Mutations in a minibinder against a cyanobacterial putative nucleotidyltransferase

Target sequence: MNRQIVLSTLKEHLEEINQFGVKSLALFGSTARNEATSHSDLDFLVEFEGAATLDRYMGLKFFLEDLFNKNVDLVTRRSLKSQITEQVLKEAIYVKEHSTISQRYS

Starting binder sequence: SLAERFEKLVEKLLESGEEDNGELYREFSDIMREAFEQGSEEDAKAILEGFSGEIMEQVKKYFEKYRDRMERKAKRQ

Co-folded model of the target and the binder:
Amino acid sequence: MNRQIVLSTLKEHLEEINQFGVKSLALFGSTARNEATSHSDLDFLVEFEGAATLDRYMGLKFFLEDLFNKNVDLVTRRSLKSQITEQVLKEAIYVKEHSTISQRYS
Amino acid sequence: SLAERFEKLVEKLLESGEEDNGELYREFSDIMREAFEQGSEEDAKAILEGFSGEIMEQVKKYFEKYRDRMERKAKRQ
Repeated sequence: MNRQIVLSTLKEHLEEINQFGVKSLALFGSTARNEATSHSDLDFLVEFEGAATLDRYMGLKFFLEDLFNKNVDLVTRRSLKSQITEQVLKEAIYVKEHSTISQRYS
Repeated sequence: SLAERFEKLVEKLLESGEEDNGELYREFSDIMREAFEQGSEEDAKAILEGFSGEIMEQVKKYFEKYRDRMERKAKRQ
């Protein structure tokens, strides 16, 4: 799956994504690095507008899987292990961020 | 085994006492995918029937949604 196609598709569906209470959403992993194969999962980093409840998590995961017809590995920001946090944040490409000013100071 | 992983996950969910459990939900989704791919989803269902509570009702709900989704995907093949 091409990185550019994934990002543009997500941008077209931001209203639906927002209905799950999404505060930020980013692509990471092999797709973000342009190293994905046809067998690669899509990796997304998510932060919710409150609790990452089972309904929000599974709802978003299923929506994204239906959208791309691929397995989605959905990782919450809170669940990132310290050993990989720097690498994930470095490669992450955001399609929805916090407030209107967040990306200016990253 | 997959059954052991799932039993441990269920125990962690019951012990957690909070709703914000993204790591556990990620493991849940991984276990469900593997169970349906391997044809062992009935073993997973049997494990769920041994537990009760509000979080377990949500987990059972999403197990059934996984079943529906896998049946739809199989029909498209």

The site on the putative nucleotidyltransferase centers on a helical surface bearing hydrophobic L54, Y57, M58 and F62 among charged D55, K61, E65 and D66. Nearby lie a loop (A51 to T53), a strand (D73 to T76), and N71, R78 and K81. The 77-residue binder meets it with helices 2 and 4 and the loop before helix 2. All structures and binding changes come from a structure prediction model, not from measurement. Each variant is compared with its parent, the best design so far, and all mutations are in the binder.

The variant S29R, R33E, Y66R is predicted to bind far worse than the starting design. In the parent, S29 lies against target M58 and K61, R33 hydrogen-bonds to target N71, and Y66 covers target M58 and F62. The variant has no reliable pose, but two new charges beside a hydrophobic patch are plausibly unfavorable.

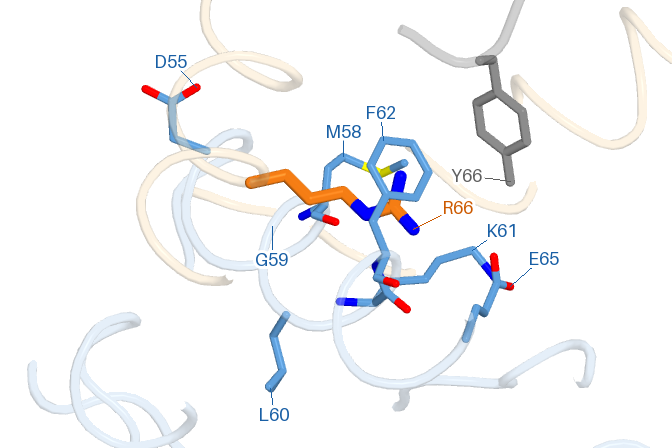
Y66R near target M58 and F62, with the variant laid onto the parent's pose (old side chain gray, new orange, target residues blue). Throughout, dashed lines are the polar contacts of just the one model drawn; the text follows the consensus of the predictions, so the two can differ.

With R33M, Y62M and R69Q, predicted affinity is much lower. Methionine 62 keeps the tyrosine's hydrophobic contacts but cannot replace its hydrogen bond to target D55. Glutamine 69 trades salt bridges with target E65 and D66 for a hydrogen bond to the former, and methionine 33 only grazes target N71. These polar losses may add up.

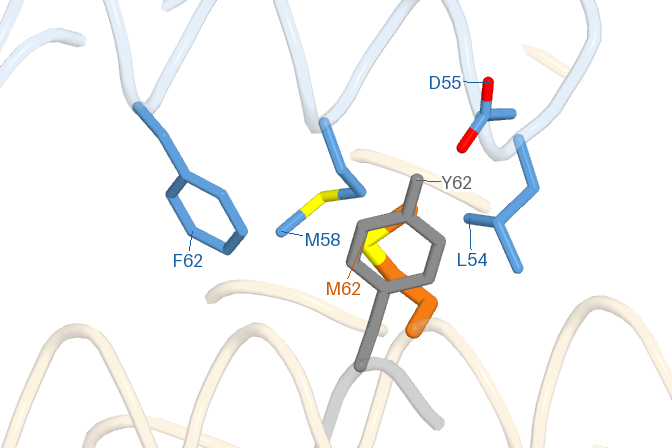
Y62M with target L54, D55, M58 and F62.

R26K, Y62F and R69Y give a far poorer predicted binder. No dependable pose emerges. Chemically, the mutations shorten the partner of target D73, remove the hydroxyl that bonds to target D55, and take away the positive charge facing target E65 and D66.

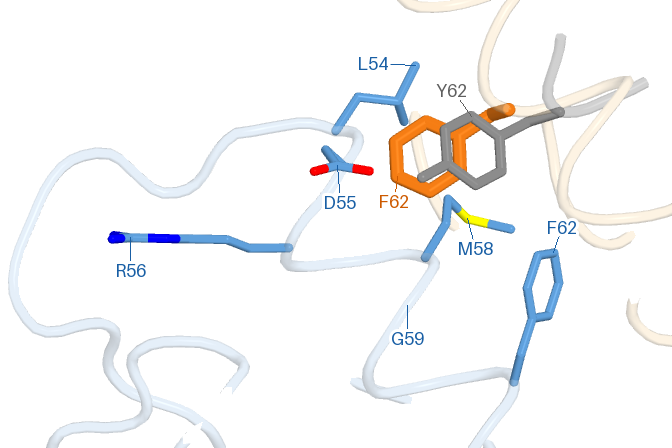
Y62F with target L54, D55, M58 and F62.

Combining D20N, Y25H and Y62F is expected to reduce affinity sharply. The pose is again uncertain. The parent's D20 pairs with target R78, which neutral asparagine cannot do ionically, and histidine offers less hydrophobic surface than Y25 lays against target T53, L54 and Y57.

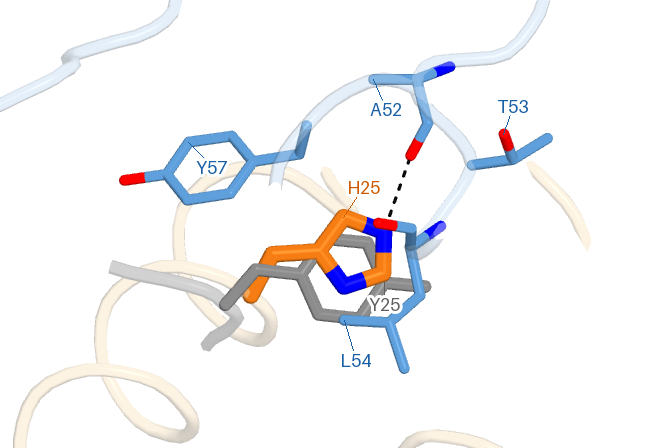
Y25H with target A52, T53, L54 and Y57.

The variant G22Q, K61N, R76H is predicted to bind much worse. Where glycine hardly reached the target, glutamine 22 forms hydrogen bonds with target L74, T76 and S79. However, position 61 loses its salt bridge to target D55, position 76 its faint contact with target N69, and binder E19, D20 and R26 each give up contact. The new bonds apparently do not compensate.

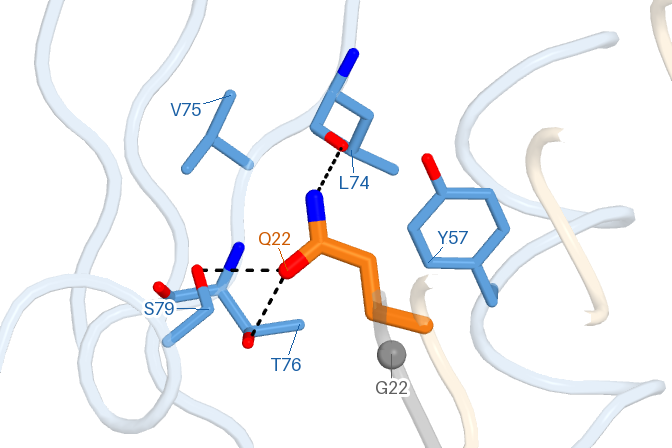
G22Q with target Y57, L74, V75, T76 and S79.

Predicted affinity is far lower for E19L, Y25F and R69Q. Residue 19 shifts from target T53 to A51, and phenylalanine 25 keeps the tyrosine's neighbors while adding target A52. Glutamine 69 bonds to the backbone of target F62 but forfeits the salt bridges to target E65 and D66. That loss may matter, although binder R72 now pairs with target D66.

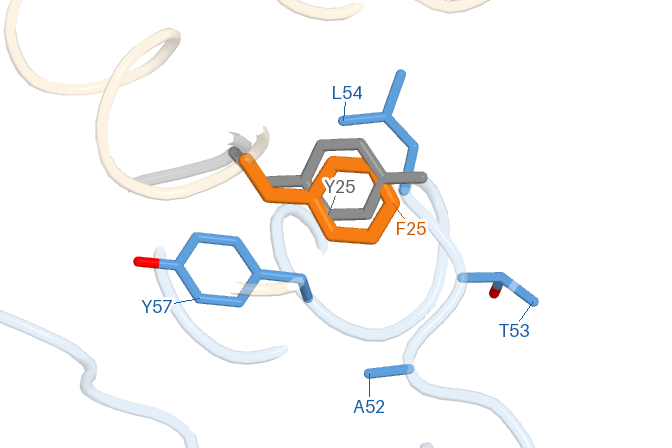
Y25F with target A52, T53, L54 and Y57.

E23A, F28L and R33H make a poorer predicted binder. Alanine removes the salt bridge to target K81, leucine 28 no longer rests on target M58 as phenylalanine did, and histidine 33 has no stable contact where arginine reached target N71. All three side chains are shorter, so lost reach is a possible cause.

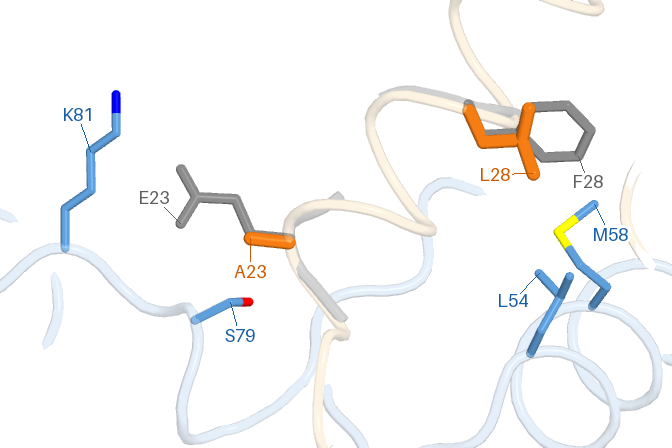
E23A and F28L with target L54, M58, S79 and K81.

The set E19Q, G22Q, E23F is expected to reduce affinity greatly. Residue 19 leaves target T53, and residue 23 exchanges its salt bridge with target K81 for contact with target S79. Glutamine 22 lies against target A52, T76 and R78, while binder D20 loses target A51 and A52. Bulk at position 22 may displace the neighboring loop.

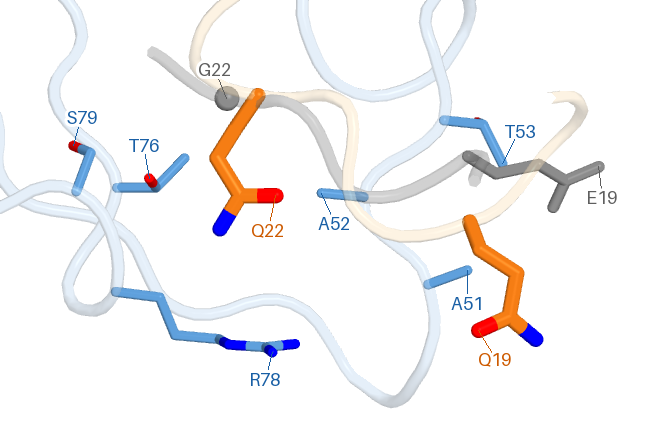
G22Q and E19Q with target A51, A52, T53, T76, R78 and S79.

The variant E19P, S29G, Y62N is predicted to bind better and becomes the parent. Asparagine 62 keeps the hydrogen bond to target D55 and contact with target M58, but vacates target L54 and F62. Binder F28 and I55 now meet target L54, and binder M32 meets target F62. Proline 19 and glycine 29 touch the target only lightly. Smaller side chains may let the helices settle differently, though no single mutation can be credited.

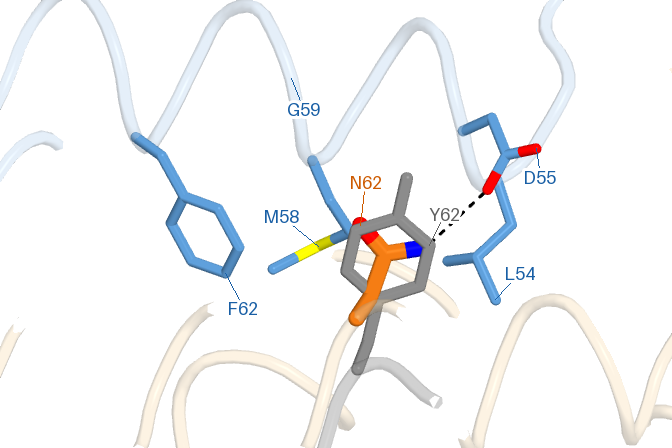
Y62N with target L54, D55, M58 and F62.

On this parent, F28L, R33H and I55M lower predicted affinity. Leucine 28 retains target L54 and M58, but histidine 33 loses target N71. Methionine 55 only brushes target L54, from which binder Q58 and V59 also withdraw, suggesting that looser packing there is costly.

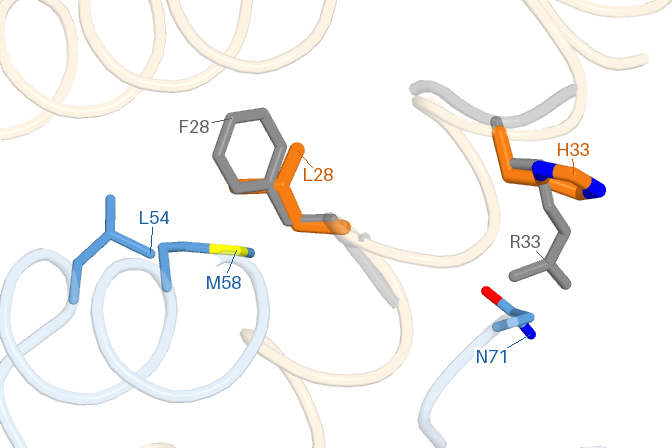
F28L and R33H with target L54, M58 and N71.

G17T, E42D and Q58K are expected to enhance affinity, and all three are carried forward. Positions 17 and 42 make no lasting target contact before or after. Lysine 58 stays against target D55, giving up the glutamine's backbone hydrogen bond there and its contact with target L54. A positive charge beside aspartate may help, but no new salt bridge appears, and the contacts do not explain the gain.

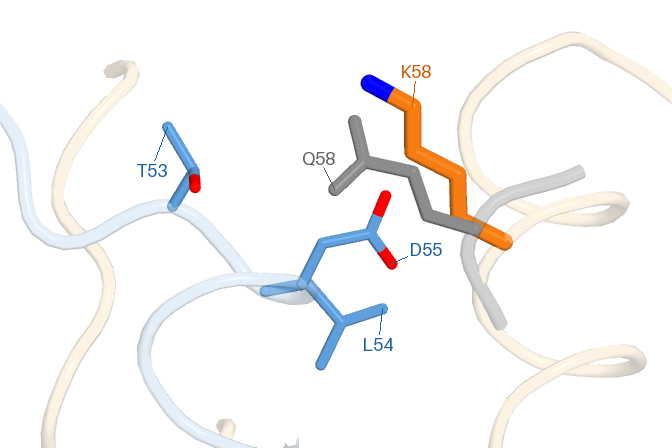
Q58K with target T53, L54 and D55.

The variant M32F, R33H, E71A is predicted to bind worse than this new parent. Methionine 32 spans target M58 and F62, whereas phenylalanine reaches only the former, and binder F28 loses target L54 and M58. A rigid ring may fit here less well than a flexible chain. Histidine also removes the salt bridge R33 now makes with target D41; position 71 remains off the interface.

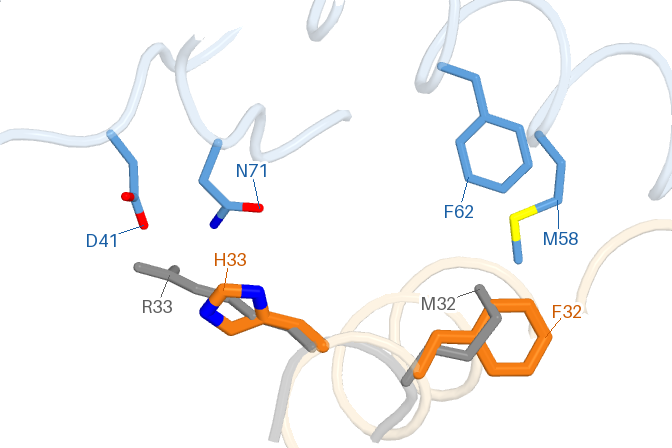
M32F and R33H with target D41, M58, F62 and N71.

Predicted affinity is lower with E23A, R33H and Y66A. Residue 23 was already peripheral, and alanine 66 still touches target F62, though with less surface to offer. Histidine 33 keeps target N71 but not D41. Binder D30 also comes close to target D73, a likely repulsion.

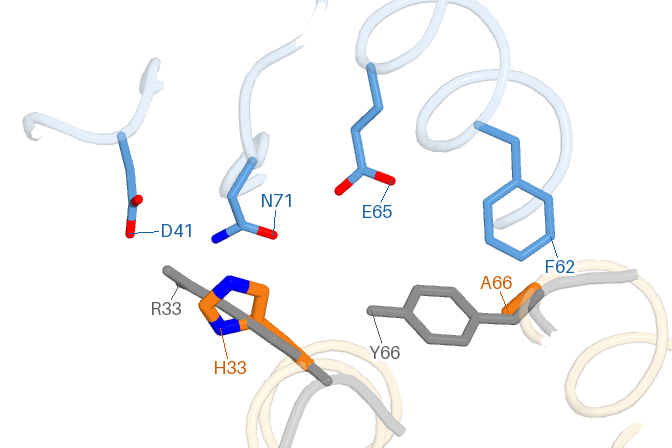
R33H and Y66A with target D41, F62, E65 and N71.

N21S, K58N and K65R yield a much poorer predicted binder. Serine 21 loses a marginal contact with target A52, and arginine 65 meets target F62 as lysine did. Asparagine 58 is uncharged and scarcely reaches target D55. This fits a role for lysine there, although the contact changes are modest for so large a drop.

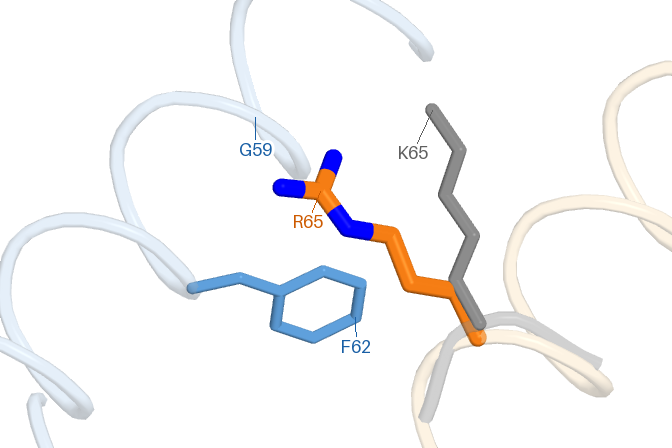
K65R with target G59 and F62.

E23Y, M32Y and K61R together are predicted to bind far worse. Arginine 61 preserves the salt bridge to target D55, and residue 23 stays peripheral. Tyrosine 32, like phenylalanine, misses target F62, and binder F28 again loses target L54 and M58, strengthening the inference that a ring at 32 disturbs the hydrophobic center.

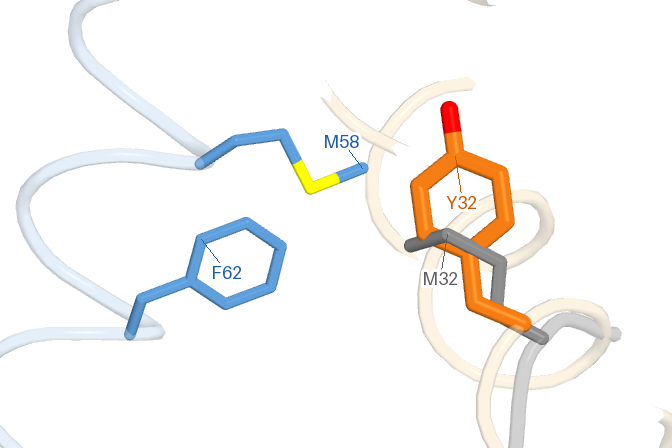
M32Y with target M58 and F62.

R33H, K65I and D68A leave predicted affinity essentially unchanged, and the parent is retained. Isoleucine takes over the lysine's contact with target F62, and position 68 has no steady contact either way. Histidine 33 keeps target N71 without the salt bridge to target D41, so that bridge seems dispensable here, unless the other mutations offset its loss.

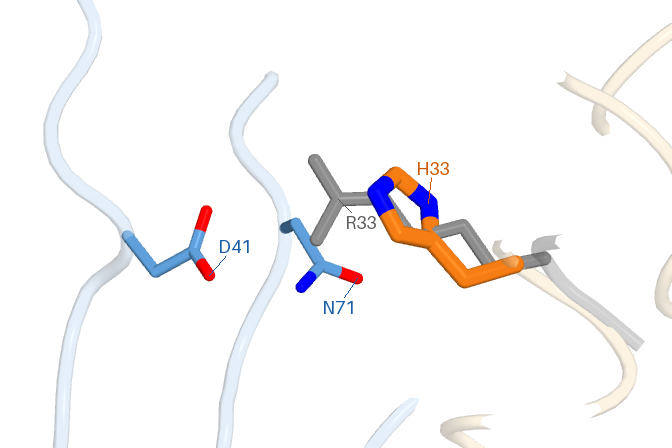
R33H with target D41 and N71.

The best design carries G17T, E19P, S29G, E42D, Q58K and Y62N. It has a confidently modelled interface and is predicted to bind better than the starting design.

Final binder sequence: SLAERFEKLVEKLLESTEPDNGELYREFGDIMREAFEQGSEDDAKAILEGFSGEIMEKVKKNFEKYRDRMERKAKRQ

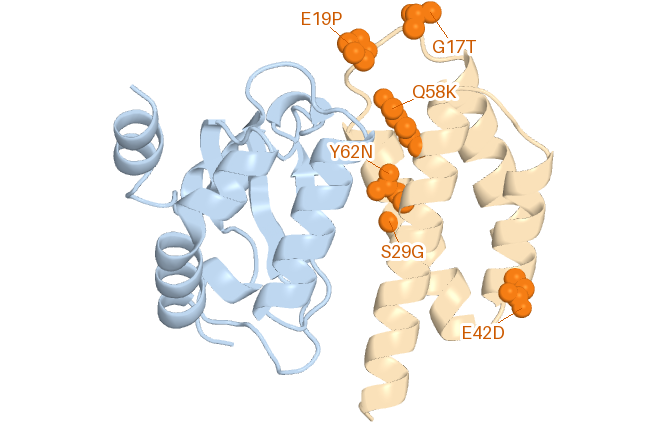
The final complex, with the target pale blue, the binder pale orange and side chains that differ from the start as orange spheres.

The predictions favor a binder that covers target L54, Y57, M58 and F62 with aromatic Y25 and F28, flexible M32, and V59, with K65 and Y66 flanking target F62. Around target D55 they favor lysines at 58 and 61 and a small hydrogen-bonding side chain at 62. Arginines complement the acidic rim, R26 facing target D73 and R69 facing target E65 and D66, while R33 appears less essential. At the loop end, binder P19 and D20 meet target A51 and A52. The predictions disfavor bulk at 22, a large residue at 29, rings at 32, nonpolar replacements at 62, substitutions at 25 or 28, and loss of charge at 69. Because every variant combines mutations, these preferences are inferred from patterns rather than isolated effects.